Substitutions in a minibinder against PqqD

The target was coenzyme PQQ synthesis protein D (PqqD) from Janibacter.

Target sequence: MTPQTHWTVPRGVGWTEAADDQGRSIIYVAPLPDGPVSVLPDQSAVIWLAAVEGGGDVVDMVADVLGHHTDYVRADVEAFVAELVQRGLLRRE

Starting binder sequence: SYYRDGKKVILTMKEFLELKNKMPDEEALEVLTIFYNPFHRIRKENSNLSEEQKQTLKNWMKQVKKPIKKLEKKLGVKVILLHD

Predicted complex (target, then binder):
């Protein structure tokens, strides 16, 4: 069993981080050329950044950033990562 | 603004261009500008994109820029757009 899963952005998927007028992170990500464009605000942006730029377990990193216990966020984080994979925006390595 | 509800939004360019027609001109200009600049940044910041994929982003920017320019003229304002 692999002790840690790594996530990568598939080839042909482009993304950037922006901020709203309150300074909160927003992720814009799209598979190309077909789209669609996904706009990931708030907690969704945290999950994306943890997966793409983090060096550890996504659930642990998101829980730490948001100030919650891992059990509190695990189901939502795992479901959202699975959705990103289903949409072709992340790939498990 | 459009994305302040904290909900993720997933839109094709067709859906996006249709949605802006359902809002006041000032809001439409804001929303179009919010998407134009990230499209530019994706094209510049992602080294893994082919030239064809970068051309797609340039085409999306053109599709957004046309209504931006019409709204600027109609409203008598100018917005800041990123460029090369």
């Amino acid at each position: 069993m692999t002790p840690q899963t790594h996530w990568t952005v598939p080839r042909g998927v482009g993304w950037t981080e922006a901020a709203d007028d309150q300074g909160r992170s927003i992720i814009y990500v799209a598979p190309l050329p077909d789209g669609p464009v996904s706009v990931l605000p708030d907690q969704s942006a945290v999950i994306w950044l943890a997966a793409v730029e983090g060096g550890g377990d996504v659930v642990d990193m998101v829980a730490d950033v948001l100030g919650h216990h891992t059990d509190y966020v695990r189901a939502d984080v795992e479901a959202f990562v699975a959705e990103l994979v289903q949409r072709g925006l992340l790939r498990r390595e | 603004s459009y994305y302040r509800d904290g909900k993720k939004v997933i839109l094709t360019m067709k859906e996006f261009l249709e949605l802006k027609n359902k809002m006041p001109d000032e809001e439409a200009l804001e929303v179009l500008t919010i998407f134009y600049n990230p499209f530019h940044r994706i094209r510049k910041e992602n080294s893994n994109l082919s030239e064809e994929q970068k051309q797609t982003l340039k085409n999306w920017m053109k599709q957004v820029k046309k209504p931006i320019k019409k709204l600027e003229k109609k409203l008598g304002v100018k917005v800041i757009l990123l460029h090369d």

All structures and outcomes were computed predictions, and none was tested experimentally.

(1) R4K was predicted to render the binder less sticky than the starting design, which remained the template (the best design so far). The binder's loop residue Arg4 had no stable target contact, and the variant could not be placed reliably, so contacts did not explain the loss.

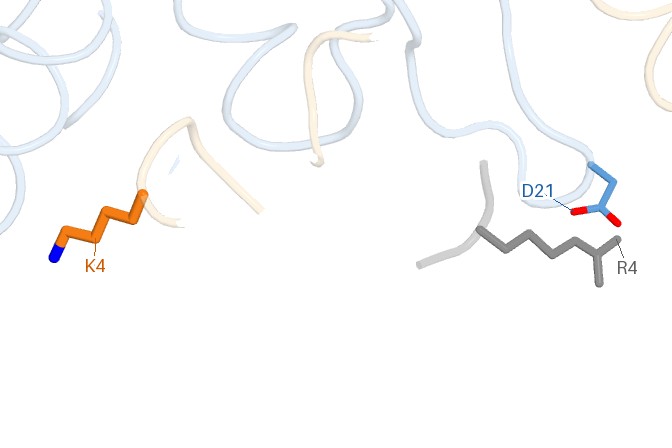
R4K near target Asp21, with the old side chain gray, the new one orange and the target blue. Here and below, any dashes link polar atoms that lie close in one sampled model; only those that persist from model to model count as bonds in the text.

(2) The Y3W, F16I variant gained greatly in predicted affinity and became the template. In the binder's opening loop, Tyr3 had grazed target Ile26 and Tyr28, whereas Trp3 lay against the target's helices at Gln43, Ile47, Val73 and Asp76. In the binder's first helix, Ile16 met target Val37, where Phe16 had lacked a lasting partner. Either substitution may have helped by burying more nonpolar surface.

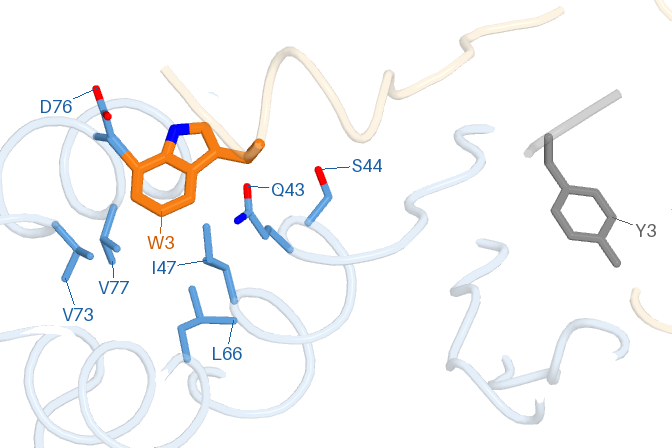
Y3W with target residues including Gln43, Ile47, Val73 and Asp76.

(3) W3N, N46E and Q53I yielded a binder expected to grip far less firmly than the template. Binder Trp3 had rested on the target's helices, while Asn46 and Gln53 had hydrogen-bonded to the target backbone at Trp15 and Leu32, respectively. Losing those bonds may have mattered, but the candidate had no dependable binding arrangement, and its substitutions could not be judged separately.

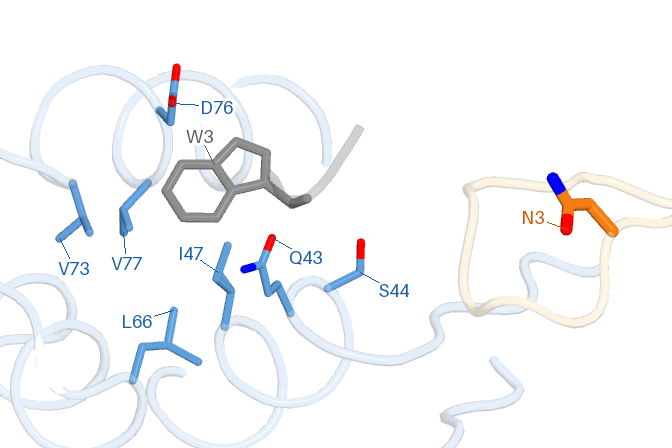
W3N with target residues including Gln43, Ile47 and Asp76.

(4) K8M rendered the binder stickier in the prediction and was carried forward. The binder's loop residue Lys8 had touched target Phe80 and formed a salt bridge with Glu83. Methionine lay against both, plus target Ser38 and Leu40, and binder Gly6 gained a backbone hydrogen bond to target Ser44. This partly hydrophobic site apparently suited a flexible nonpolar chain better than a charge.

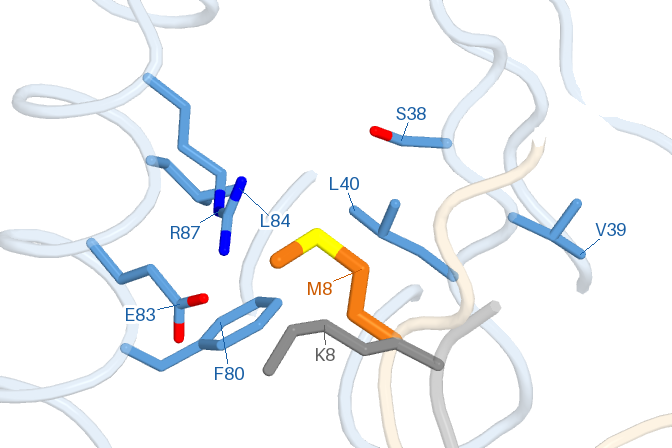
K8M among target residues including Ser38, Leu40, Phe80 and Glu83.

(5) The R41K variant kept its predicted affinity and was not adopted. On the binder's second helix, lysine lost one of arginine's hydrogen bonds, to target Thr16, but still leaned on that residue and bonded to the target's Glu17 backbone. Either long, basic side chain seemed adequate.

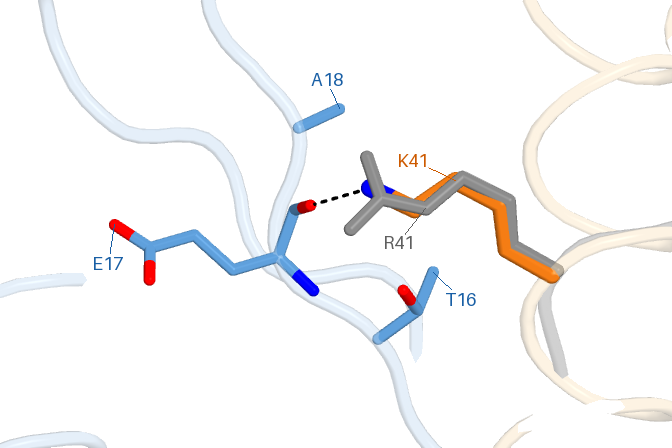
R41K beside target Thr16, Glu17 and Ala18.

(6) M8P and Q53D yielded a binder predicted to grip much less firmly. The binder shifted, with Pro8 meeting target Ser44, Ile47 and Phe80 and abandoning methionine's contacts with Ser38, Leu40 and Glu83. In its third helix, Asp53 lacked glutamine's bond to the target's Leu32 backbone. Proline, which is rigid and has no amide hydrogen, may have distorted the loop, although it was not tested alone.

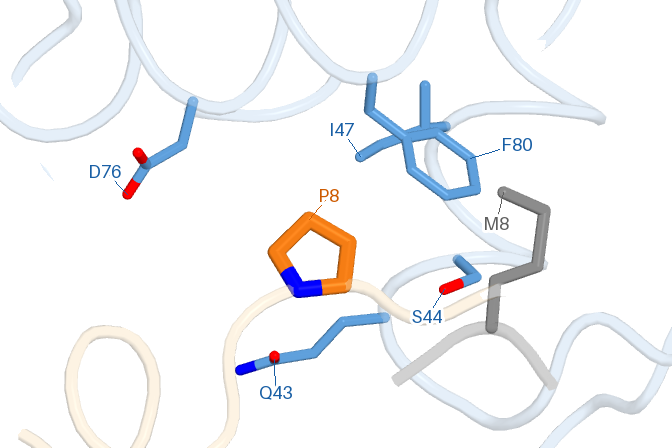
M8P with target residues including Ser44, Ile47 and Phe80.

(7) I42F rendered the modelled binder far less sticky. On its second helix, both side chains touched target Gly14, Trp15, Thr16 and Tyr28, so the contacts alone offered no explanation. The larger, rigid ring possibly fitted poorly against these strands.

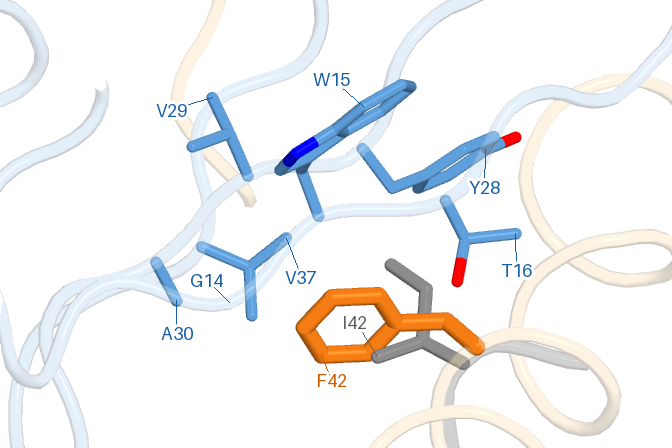
I42F against target residues including Gly14, Trp15, Thr16 and Tyr28.

(8) The G6L, I34Y, P38A variant gained predicted affinity and became the template. Binder Leu6 traded glycine's backbone bond to target Ser44 for packing against Gln43, Ile47, Asp76 and Phe80, while binder Trp3 settled against target Val62, Leu66 and Val73. In the binder's second helix, Tyr34, like isoleucine, only skimmed the target, and Ala38 kept proline's contact with target Tyr28. Added burial or a more regular helix could explain the gain.

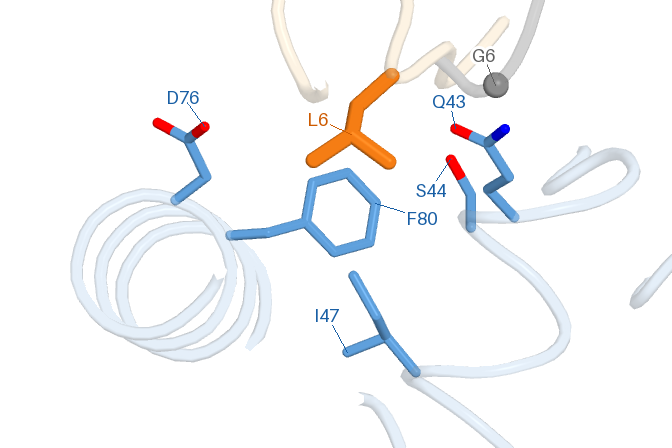
G6L with target residues including Gln43, Ile47, Asp76 and Phe80.

(9) K7E, Y34A and Q53D yielded a binder expected to grip about as firmly as the template, which was retained. Despite its reversed charge, binder Glu7 kept the contact with target Pro41 and the backbone bond to Ser44. Binder Ala34 remained peripheral, and Asp53 touched target Leu32 without a hydrogen bond. This tolerance pointed to proline as the likelier problem in candidate 6.

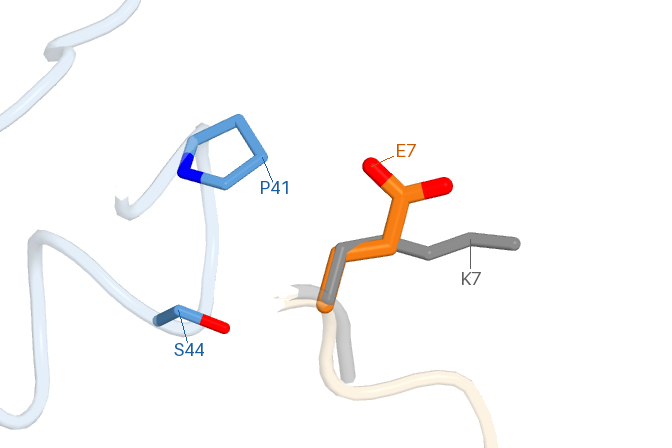
K7E beside target Pro41 and Ser44.

(10) The W3N variant kept its computed affinity. Binder Trp3 had covered target Gln43, Val62, Leu66, Val73, Asp76 and Val77, whereas asparagine merely brushed Asp76, so the contacts would have suggested a loss. Binder Leu6, absent from candidate 3, perhaps anchored the loop sufficiently.

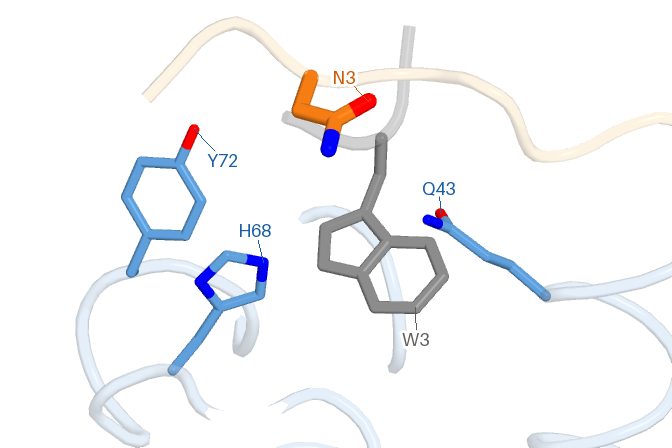
W3N near target Gln43, His68 and Tyr72.

(11) A38T, R41Q and E45D together were predicted to render the binder less sticky. These second-helix positions kept their target partners: Tyr28 for the first and Thr16 for the others. However, binder Phe35 lost target Val37 and binder Ile42 lost target Tyr28, although binder Tyr34 gained contacts. The helix may have sat less snugly, with no single substitution clearly responsible.

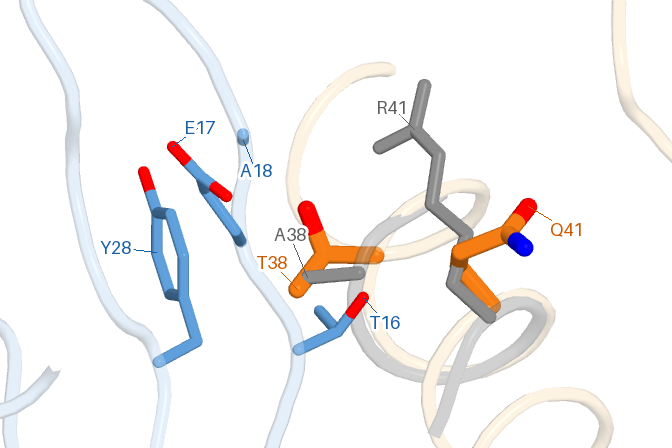
R41Q and A38T with target Thr16, Glu17, Ala18 and Tyr28.

(12) The Y2S variant retained its predicted affinity. Binder Tyr2 had rested on target Gln43 and Tyr72, while serine found no consistent partner. Packing so near the chain's end apparently contributed little.

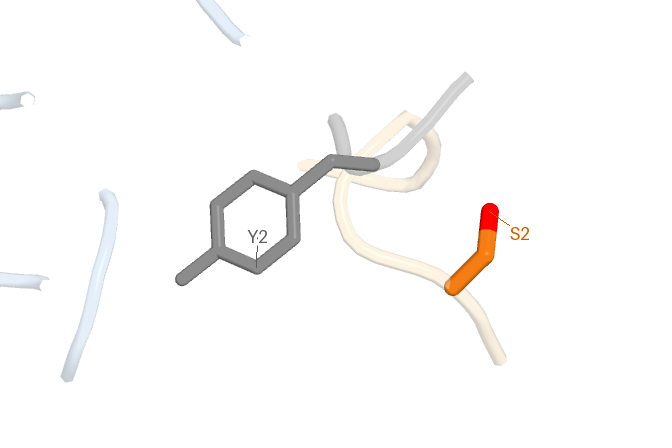
Y2S, with no target residue near enough to be drawn.

(13) S1G, W3Y and Y34A yielded a binder whose modelled grip roughly matched the template's. Binder Gly1 lost serine's hydrogen bond to target Asp76, while Tyr3 kept much of tryptophan's site and bonded to target His68. Binder Ala34 hardly reached the target. These changes were presumably minor or offsetting.

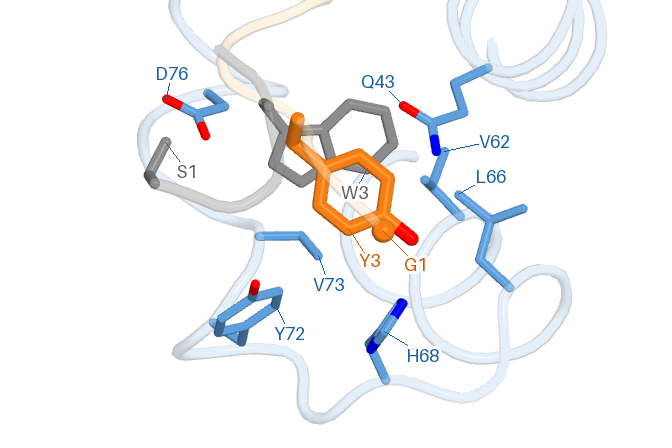
W3Y and S1G with target residues including Leu66, His68 and Asp76.

(14) L6G with V64L left the binder no more or less sticky in the prediction. Binder Gly6 gave up leucine's packing but recovered the backbone bond to target Ser44, a possible compensation. Binder position 64, in the third helix, made no lasting contact with either side chain. Leucine alone therefore could not be credited for the gain in candidate 8.

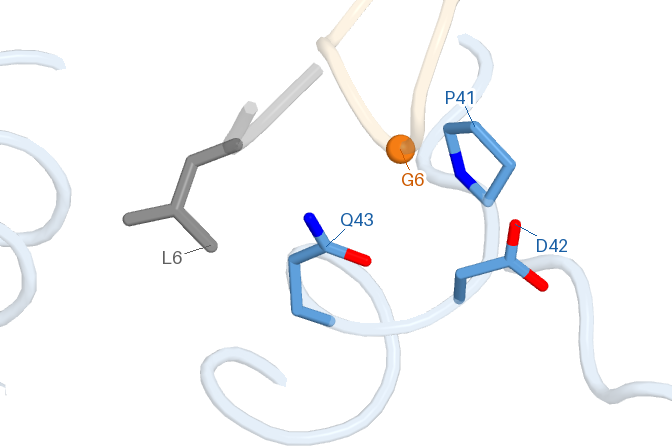
L6G near target Pro41, Asp42 and Gln43.

(15) The I42T variant kept its expected affinity. Binder Thr42 still touched target Gly14 and Trp15 but lost Thr16 and Tyr28, while binder Tyr34 gained a bond to the target's Ala19 backbone. Taken with I42F, this suggested that the site tolerated a smaller side chain better than a larger one.

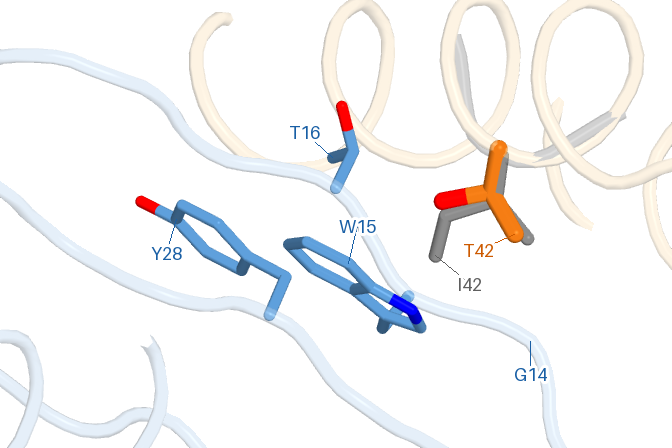
I42T against target Gly14, Trp15, Thr16 and Tyr28.

(16) W3Y and Q53D yielded a binder predicted to hold about as firmly as the template. Binder Tyr3 stayed on the target's helices, exchanging Val62 and Val77 for His68, and binder Asp53 again lacked the bond to target Leu32. Neither the larger ring nor that bond appeared essential.

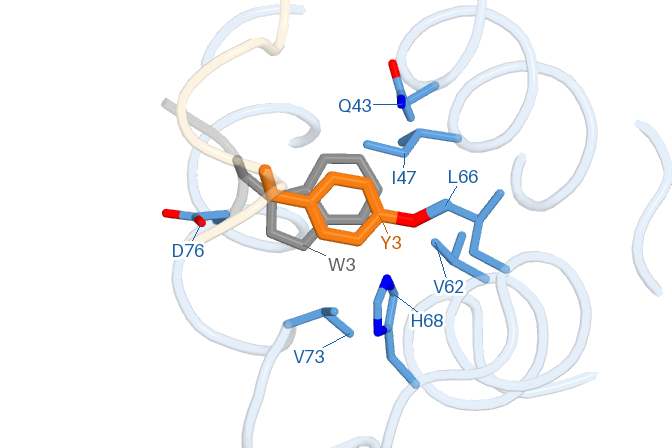
W3Y with target residues including Gln43, Leu66, His68 and Val73.

(17) N48Y left the binder's predicted stickiness essentially unchanged. In the loop after the binder's second helix, Asn48 had scarcely reached target Arg11, whereas tyrosine lay against target Arg11 and Val13 and bonded to the latter's backbone. Why the added contacts brought no benefit was unclear.

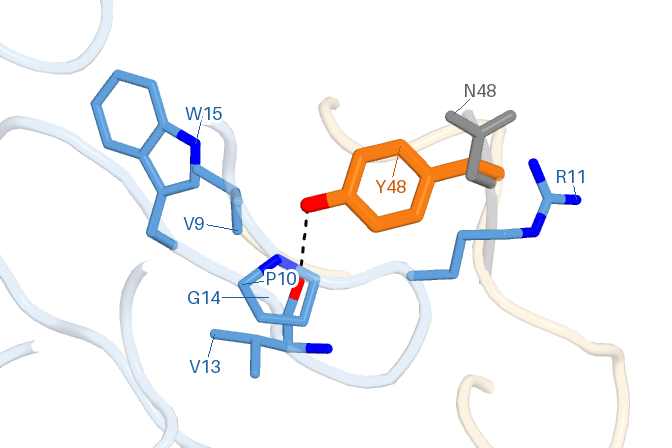
N48Y with target residues including Arg11 and Val13.

(18) The F39D, L49H variant lost a great deal of predicted affinity and could not be positioned with confidence. Phe39, on the binder's second helix, had covered target Val37, and binder Leu49, in the following loop, had met target Gly12 and Leu32. Burying charged or polar groups against such nonpolar surfaces was probably costly, though either substitution could have dominated.

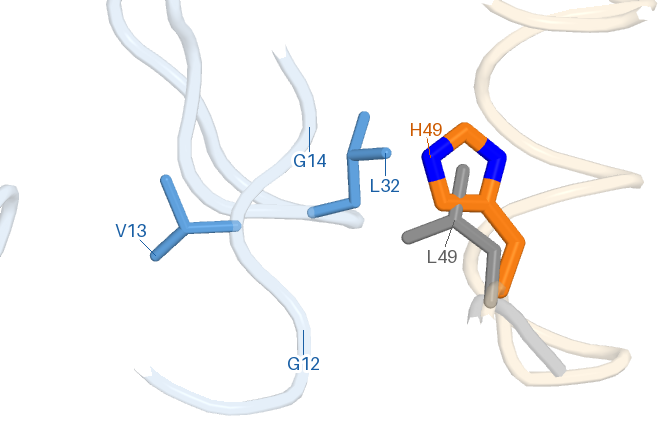
L49H with target Gly12, Val13, Gly14 and Leu32.

(19) V9F and I10M yielded a binder expected to grip about as firmly as the template. On the binder's strand, Phe9 preserved backbone pairing with target Val39 and added a contact with Pro41, while Met10 kept isoleucine's partners, target Pro36 and Arg87. Pairing through the backbone plausibly made these side chains easier to exchange.

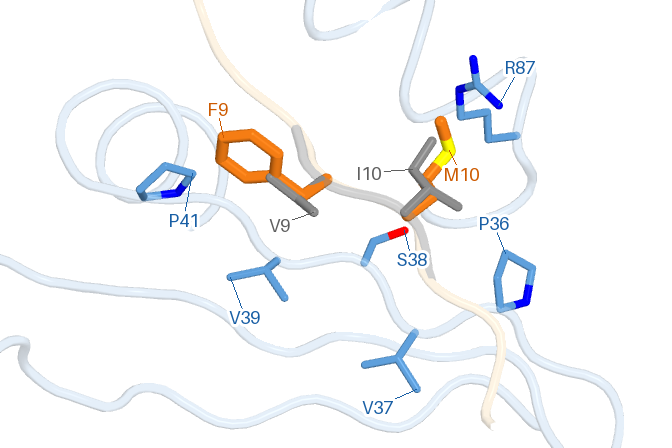
I10M and V9F with target residues including Pro36, Val39, Pro41 and Arg87.

The best design overall was candidate 8, which carried Y3W, G6L, K8M, F16I, I34Y and P38A. It had a confidently modelled interface and was predicted to bind far better than the start.

Final binder sequence: SYWRDLKMVILTMKEILELKNKMPDEEALEVLTYFYNAFHRIRKENSNLSEEQKQTLKNWMKQVKKPIKKLEKKLGVKVILLHD

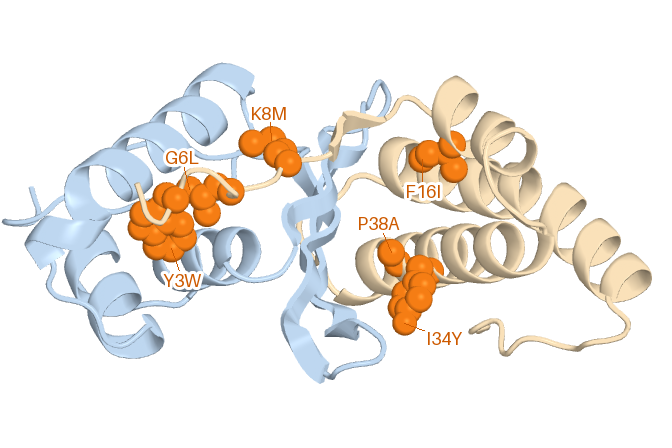
The final complex, with the target pale blue, the binder pale orange and side chains that differ from the start as orange spheres.

Overall, the predictions favored a binder that paired its backbone at positions 9 and 11 with target Val39 and Val37 and flanked that strand with nonpolar packing. The clearest single gain came from methionine at binder position 8, beside target Phe80. An aromatic residue at binder position 3 and leucine at 6 covered the target's helices, although each was dispensable while the other remained.

Across the target's strands and loops, the favored design placed hydrophobic Ile16, Phe35, Phe39 and Trp60 around target Val37, a small Ala38 against target Tyr28, and Leu49 and Leu57 against target Leu32. Binder position 42 accepted isoleucine or threonine, and position 41 arginine or lysine, while binder Glu45 and Asn46 supplied hydrogen bonds to target Thr16 and Trp15. Most of these positions were never varied alone, so their roles remained inferences. The predictions argued against phenylalanine at binder position 42 and lysine at 4 and, from combined substitutions only, against proline at 8, polar replacements at 39 and 49, and the A38T, R41Q, E45D and W3N, N46E, Q53I sets.